# Fitting a helical minibinder to a Streptomyces CbrC family protein

A surface that sets aromatic rings beside acidic side chains poses a double problem: its partner must cover the rings while finding company for the polar groups it takes out of water. This site on a CbrC family protein from Streptomyces is such a surface, and an 88-residue minibinder meets it mainly with its first two helices. The structures and binding effects described here are computational predictions, not measurements.

Target sequence: MLRLWVVTELPPEFPYHPDPVATGVIAPSGTACSCCGRERGYVYRGPVYAAEELGGRLCPWCIADGSAAERFDAHFTAGTCLGDDVPLEVFAAVDRRTPGFVAWQEPQWFFHCGDGAAFLGLAGAAELAAFPEALEVLRREANGWGWPSNQVEHFLGSLDKDGEATAYLFQCRVCATHLAYSDFT

Starting binder: SEREKMFKRRKLVRETSRLIYQYFLDEDSPYMKGKEDFKKLLRKFYDGEISFEEFEKKLKELILKNFPEEIAKDLLERFEELKKKYGY

Here is the predicted structure of the unmutated complex.
């Protein structure tokens, strides 16, 4: 037998971060999880907010079932909320059982219609053209910064998913509208 | 708590950067030469490498150095509002 096929377990589903492989925070790895000790074929490479240094050492299964958060008193999404107030159990699902994402500054999470929104990834002006409701959220946000309106429009046009200024795109899980916030430097 | 202090610090940095970044949007901005100094200072405070006292002192120095009097006065006034908002 010259070749073996390894059947790899699919990573868990995350309602608030539906494609964490595509966003890059979950990746194939032979690393044994520091929480469960198992080598399940995937590792979480995103932020871990804990006293212990755990970056790249947790599997997505221990994030999904809450065991990593429990064992290490860990959080993955930094705890800063945008949008609606939600029940504590919704917040906890996002904060303690959802893979986070890397951002230019402290990550923020949208809550809408009584639930957490699903994080879809980074977006620039090119991507946001398909989501005019998210662009309007971004415009309202930037208008609140006290900038002249022409500077706000210049800023929105400068957004680049790989650039100095970017947006973080979300979709409400209840009403399906798109939401975003922007960040730079 | 230590976590709460970190988040307060990082929120102040976020809003301070918004206050200043508008002057760096155009590649032809007359203020562009100051951009990297502001970014480095903001990052040091974001990471907790300097105290608020040192951050505030250096920020005010950079504002006065890089902006004409009317803009600098506005930025300093808005920064004082942010200080109050976050309890510094």
């Amino acid at each position: 037998m010259l070749r073996l096929w390894v059947v790899t377990e699919l990573p868990p589903e995350f309602p608030y971060h539906p494609d964490p492989v595509a966003t890059g925070v979950i990746a194939p790895s032979g690393t044994a999880c520091s929480c469960c000790g198992r080598e399940r074929g995937y590792v979480y490479r995103g932020p871990v907010y804990a006293a212990e240094e755990l970056g790249g050492r947790l599997c997505p299964w221990c994030i999904a079932d809450g065991s990593a958060a429990e064992r290490f008193d860990a959080h993955f999404t930094a705890g800063t909320c945008l949008g609606d107030d939600v029940p504590l159990e919704v917040f906890a699902a996002v904060d303690r059982r959802t893979p986070g994402f890397v951002a230019w500054q402290e990550p923020q999470w949208f809550f809408h219609c009584g639930d957490g929104a699903a994080f879809l990834g980074l977006a620039g002006a090119a991507e946001l053209a398909a989501f005019p409701e998210a662009l309007e959220v971004l415009r309202r946000e930037a208008n609140g910064w006290g900038w002249p309106s022409n500077q706000v429009e210049h800023f929105l046009g400068s957004l680049d998913k790989d650039g100095e200024a970017t947006a973080y795109l979300f979709q409400c899980r209840v009403c399906a509208t798109h939401l975003a916030y922007s960040d730079f430097t | 708590s230590e976590r709460e202090k970190m988040f307060k610090r990082r929120k102040l940095v976020r809003e301070t950067s918004r206050l200043i970044y508008q002057y760096f949007l155009d590649e032809d901005s007359p203020y562009m030469k100051g951009k990297e100094d502001f970014k480095k200072l903001l990052r040091k405070f974001y990471d907790g490498e300097i105290s608020f006292e040192e951050f505030e002192k250096k920020l005010k120095e950079l504002i006065l150095k890089n902006f004409p009097e009317e803009i600098a006065k506005d930025l300093l006034e808005r920064f004082e509002e942010l200080k109050k908002k976050y309890g510094y």

Each candidate is made from, and compared with, the template, meaning the best design so far. All replacements are in the binder.

## 1. Arg18 to Trp

Arg18, in the first helix, lies against the target's Trp145 and Phe184, and its backbone hydrogen-bonds to Trp147. With tryptophan here, the candidate ranks lower.

The indole reaches further, to target Trp147, Phe155, Ser182 and Asp183. However, binder Tyr21 leaves Trp147, and binder Ser17 loses its hydrogen bond to target Gln105. The bulky ring probably gains its contacts at its neighbours' expense.

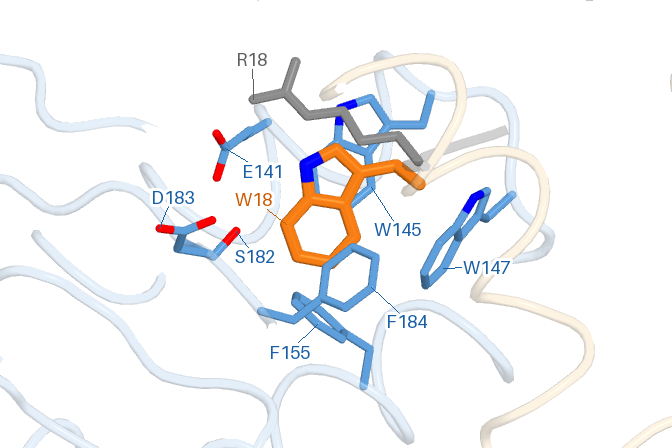
Arg18 to Trp, with the old side chain gray, the new one orange, and target residues including Trp145, Trp147 and Phe184 blue. The close-ups each come from a single predicted structure, whose polar contacts are dashed; the discussion ignores those that don't recur across predictions.

## 2. Phe7 to Leu

Earlier in the same helix, Phe7 rests against target Glu106. The leucine version is predicted to bind better and becomes the template.

Leu7 keeps that contact and adds target Ala78. Nearby, binder Arg3 forms a salt bridge with target Asp95, while binder Met6 and Lys11 meet target Tyr49 and Thr80, respectively. A smaller side chain may let this end of the helix settle closer.

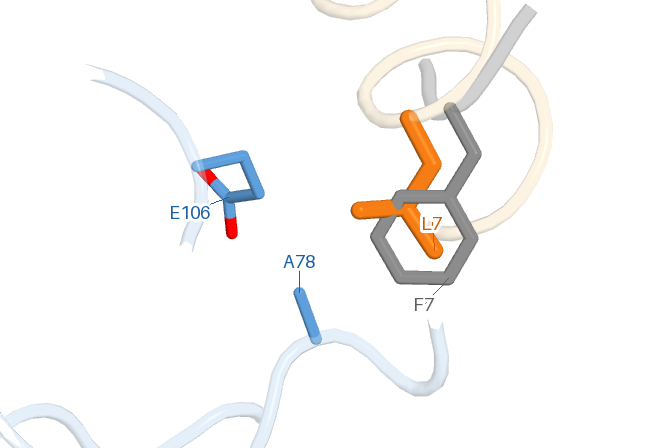
Phe7 to Leu, beside target Ala78 and Glu106.

## 3. Lys35 to Leu

Lys35, in the second helix, forms a salt bridge with target Glu164. Replacing it with leucine is expected to give a weaker binder.

Leu35 finds no lasting contact with the target, so the lost charge pair is the likely cost.

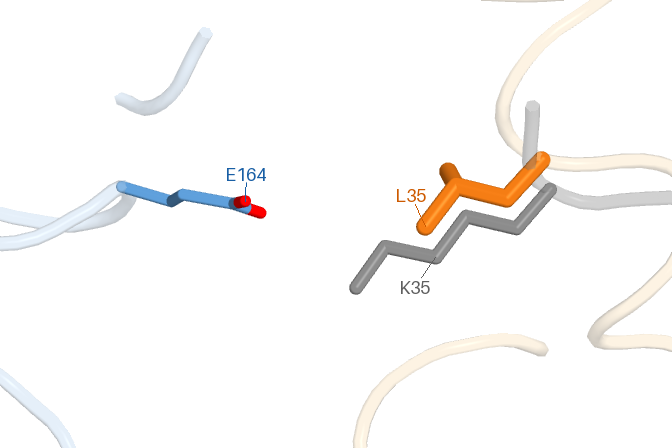
Lys35 to Leu, with target Glu164.

## 4. Arg14 to Thr

From the middle of the first helix, Arg14 touches target Gln105 and Gln108, hydrogen-bonds to the backbone of Glu106 and pairs with Asp183. The threonine candidate is inferior by the score.

Thr14 only grazes Gln105, and binder Lys11 and Ser17 lose contacts too. A short, neutral side chain apparently cannot stand in for arginine's reach and charge.

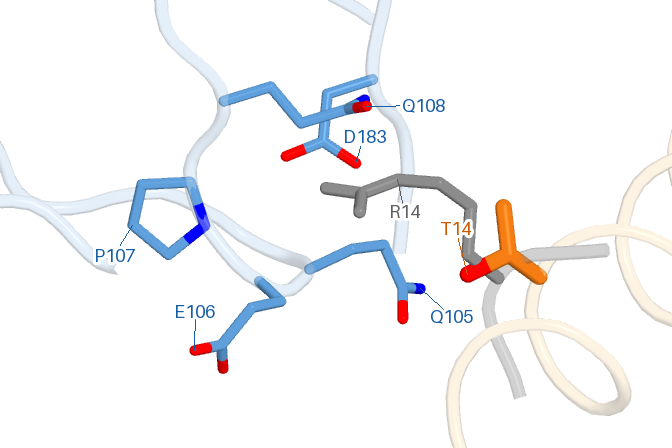
Arg14 to Thr, among target Gln105, Glu106, Gln108 and Asp183.

## 5. Leu25 to Phe

Leu25, at the end of the first helix, nestles against target Trp147, Gln151 and Phe155. Phenylalanine in its place ranks worse.

The ring retains these partners and adds target His154. Elsewhere, binder Lys11 leaves target Thr80, and binder Glu36 comes close to the like-charged target Glu164. A small shift of the whole binder may outweigh the local gain.

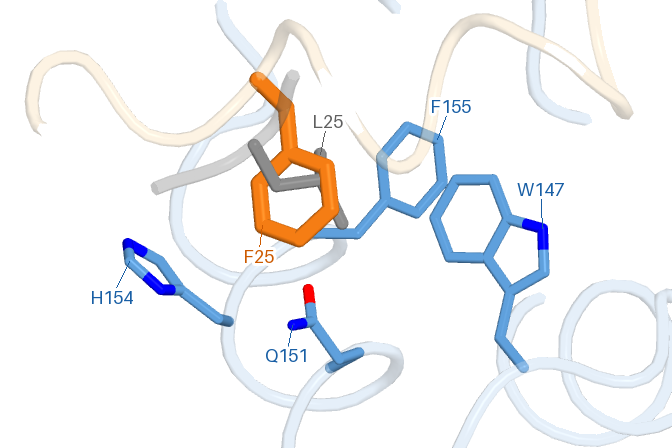
Leu25 to Phe, near target Trp147, Gln151, His154 and Phe155.

## 6. Arg18 to Gln

In the current template, Arg18 pairs with target Glu141 as well as lying against Trp145 and Phe184. With glutamine the design ranks higher, and this replacement is carried forward.

Gln18 gives up the salt bridge, preserves the aromatic contacts and the backbone bond to target Trp147, and adds a hydrogen bond to Trp145. A modest polar side chain seems to suit this spot, engaging the rings without disturbing its neighbours.

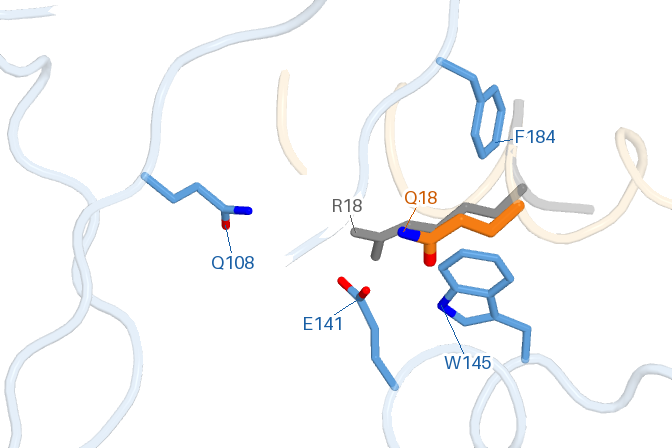
Arg18 to Gln, with target Glu141, Trp145 and Phe184.

## 7. Lys11 to Arg and Ile20 to Glu

Both positions lie in the first helix, where Lys11 touches target Thr80 and Ile20 has no persistent target partner. The double replacement is superior by the score and becomes the template.

Arg11 hydrogen-bonds to Thr80 and to the backbone of target Gly79, while Glu20 stays clear of the target. Binder Arg78, in the fourth helix, gains a bond to the backbone of target Trp145. This comparison alone cannot apportion credit between the replacements.

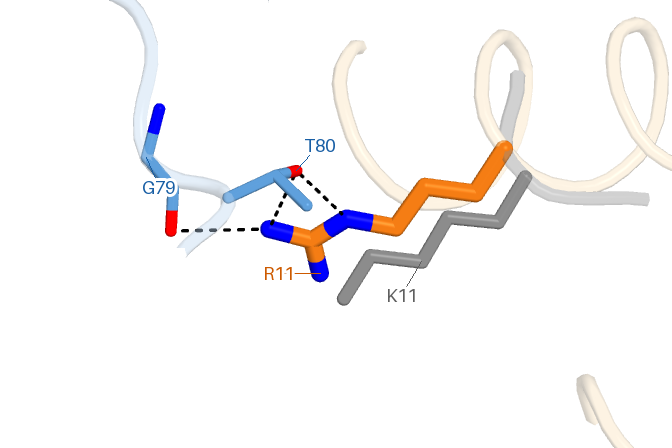
Lys11 to Arg, beside target Gly79 and Thr80.

## 8. Arg3 to Glu and Gln18 to Pro

Arg3, near the start of the first helix, contacts target His75 and Asp95, while Gln18 hydrogen-bonds to target Trp145. This candidate is predicted to bind far worse.

Glu3 loses hold of the target. Pro18 remains among the aromatic rings but lacks the bond to Trp145, and binder Met6, Arg14 and Ser17 also shed contacts. Reversing the charge near Asp95 and placing proline inside a helix are both plausible causes.

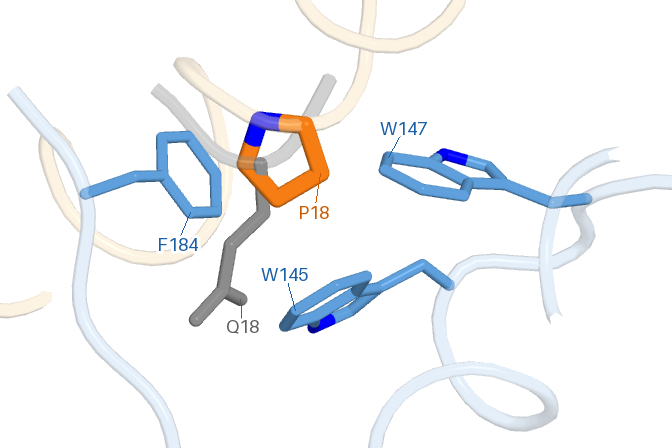
Gln18 to Pro, with target Trp145, Trp147 and Phe184.

## 9. Gln22 to Arg

Gln22, late in the first helix, leans on target Trp147 and bonds through its backbone to Gln151. Arginine leaves the ranking essentially unchanged, and the template stands.

Arg22 adds contact with target Pro148 and a side-chain hydrogen bond to Gln151, but binder Arg78 releases target Trp145. Gain and loss may cancel.

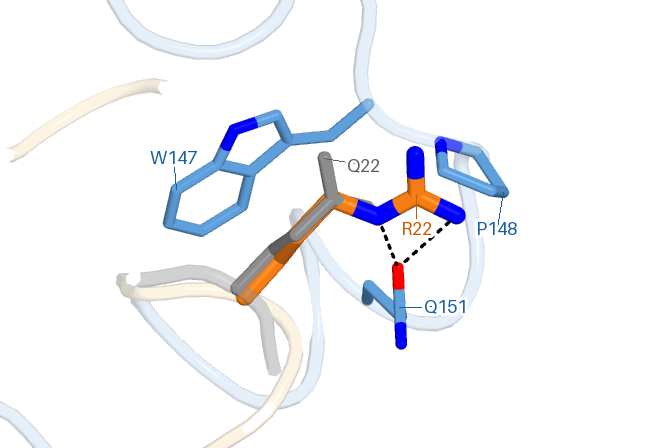
Gln22 to Arg, near target Trp147, Pro148 and Gln151.

## 10. Arg11 to Lys

This replacement restores lysine where Arg11 bonds to target Gly79 and Thr80, leaving binder Glu20 in place. The candidate ranks about the same, so the template keeps arginine.

Lys11 touches Thr80 without those hydrogen bonds, which therefore seem to contribute little. That points to Glu20 as a contributor in candidate 7, although its contacts offer no explanation.

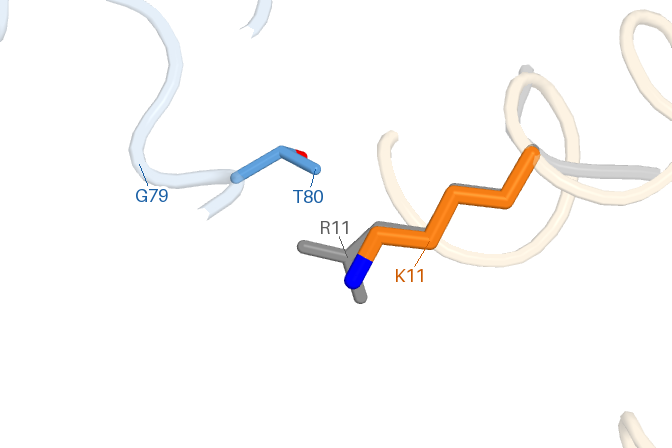
Arg11 to Lys, beside target Gly79 and Thr80.

## 11. Gln18 to Pro and Tyr46 to Phe

Gln18 engages target Trp145 and Phe184. Binder Tyr46, in the second helix, lies against target Gln105 and Glu106 and hydrogen-bonds to the latter's backbone. Changing both is expected to make a weaker binder.

Lacking a hydroxyl, Phe46 retains only Gln105. Pro18 loses the bond to Trp145, and the salt bridge from binder Arg14 to target Asp183 disappears. Either replacement could be responsible.

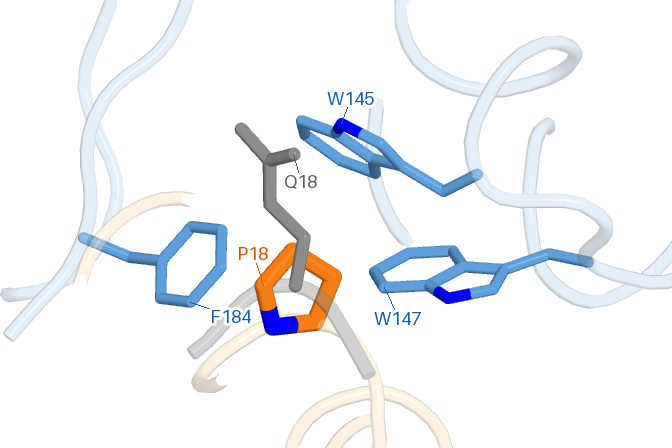
Gln18 to Pro, among target Trp145, Trp147 and Phe184.

## 12. Leu25 to Tyr

Leu25 now touches target Trp147, Gln151, His154 and Phe155. The tyrosine candidate is roughly level by the score and is not adopted.

Tyr25 hydrogen-bonds to His154 but leaves Gln151, and binder Arg43 loses its bond to the backbone of target Trp104. Since phenylalanine ranks lower here on an earlier template, the hydroxyl may repay the cost of accommodating a ring.

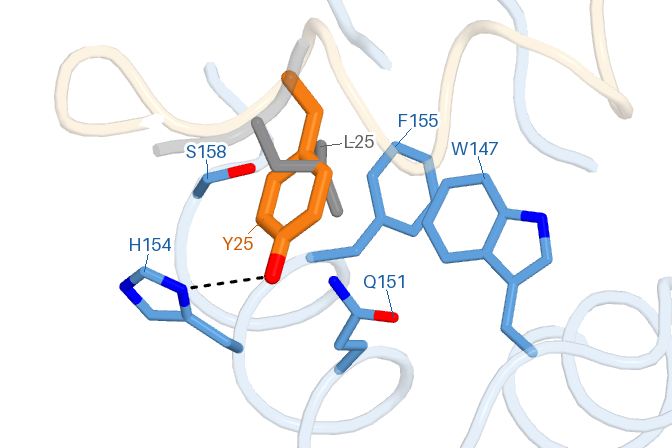
Leu25 to Tyr, with target Trp147, Gln151, His154 and Phe155.

## 13. Gln18 to Pro and Glu81 to Lys

Gln18 bonds to target Trp145, whereas Glu81, in the binder's fourth helix, makes no sustained target contact. Together the replacements rank lower.

Lys81 likewise stays off the target. Pro18 again forfeits the Trp145 bond, and binder Arg3, Ser17 and Gln22 lose polar links. Proline, which lacks the amide hydrogen that a helix uses, is the likelier culprit, though it is not tested alone.

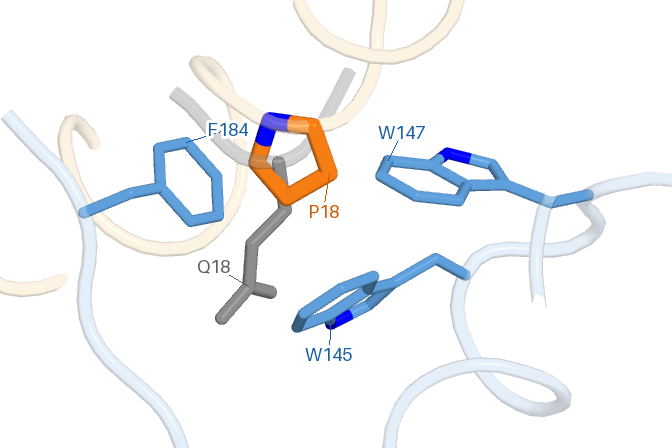
Gln18 to Pro, against target Trp145, Trp147 and Phe184.

## 14. Arg3 to Gly and Tyr46 to Phe

Arg3 meets target His75 and Asp95, and binder Tyr46 bonds to the backbone of target Glu106. With both replaced, the design is predicted to bind worse.

All of those contacts vanish, and binder Met6 parts from target Tyr49. The missing charge, the missing hydroxyl and glycine's tendency to loosen helices may each contribute.

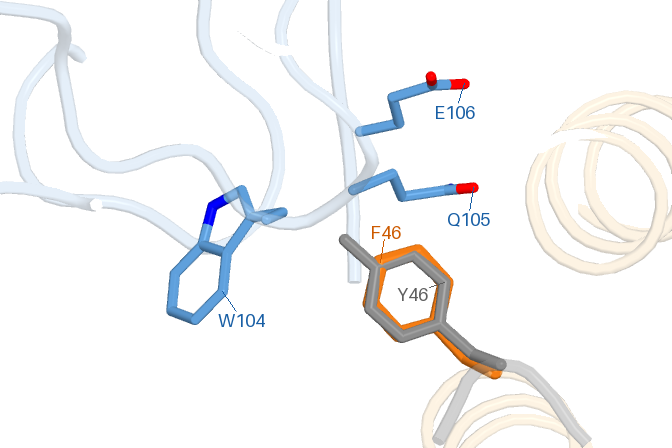
Tyr46 to Phe, near target Trp104, Gln105 and Glu106.

## 15. Arg10 to His

Arg10, in the first helix, lies along target Glu106 and forms a salt bridge with it. Histidine here is inferior by the score.

Shorter and mostly uncharged, His10 still touches Glu106 but makes no salt bridge. The pairing of binder Arg3 with target Asp95 also lapses, as does the bond from binder Ser17 to target Gln105, suggesting that Arg10 helps position the helix.

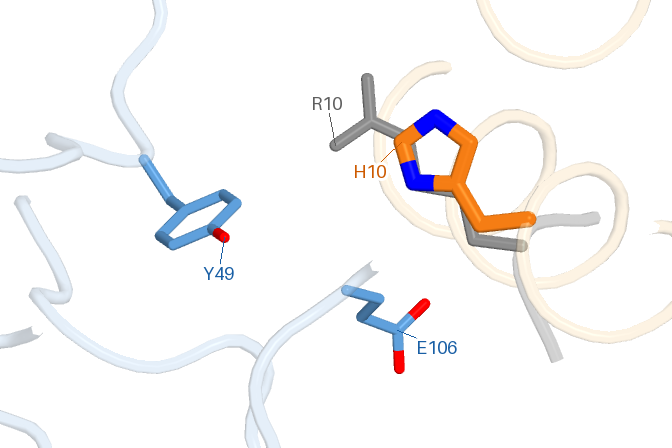
Arg10 to His, with target Tyr49 and Glu106.

## What the predictions favor at this site

The best design is candidate 7, which ranks far better than the start and has a confidently predicted interface. It carries Phe7 to Leu, Lys11 to Arg, Arg18 to Gln and Ile20 to Glu.

Final binder: SEREKMLKRRRLVRETSQLEYQYFLDEDSPYMKGKEDFKKLLRKFYDGEISFEEFEKKLKELILKNFPEEIAKDLLERFEELKKKYGY

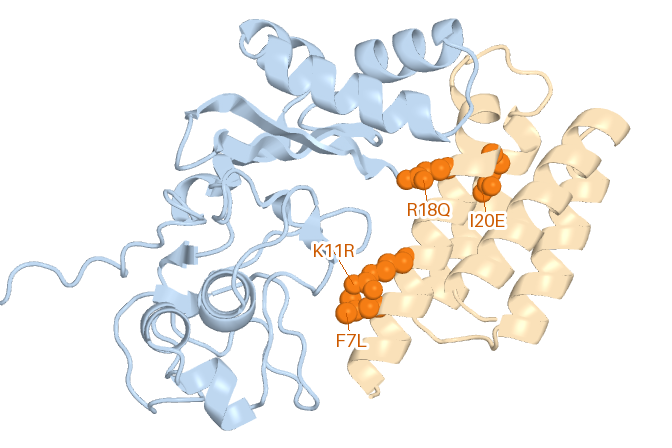
The final complex, with the target pale blue, the binder pale orange and side chains that differ from the start as orange spheres.

The predictions favor long, positive side chains opposite the target's acids: binder Arg10 at Glu106, Arg14 at Asp183 and Lys35 at Glu164. Binder Arg3 and the hydroxyl of Tyr46 also appear worth keeping, although that evidence comes from paired replacements.

Elsewhere on the binder they favor moderate size, with leucine at position 7, glutamine at 18, and leucine or tyrosine at 25 against the target's aromatic patch. Position 11 accepts lysine or arginine, position 22 accepts glutamine or arginine, and glutamate at 20 may help indirectly. They argue against phenylalanine at 7 or 25, tryptophan at 18, shortening or neutralizing the side chains at 10, 14 and 35, and probably proline within the first helix.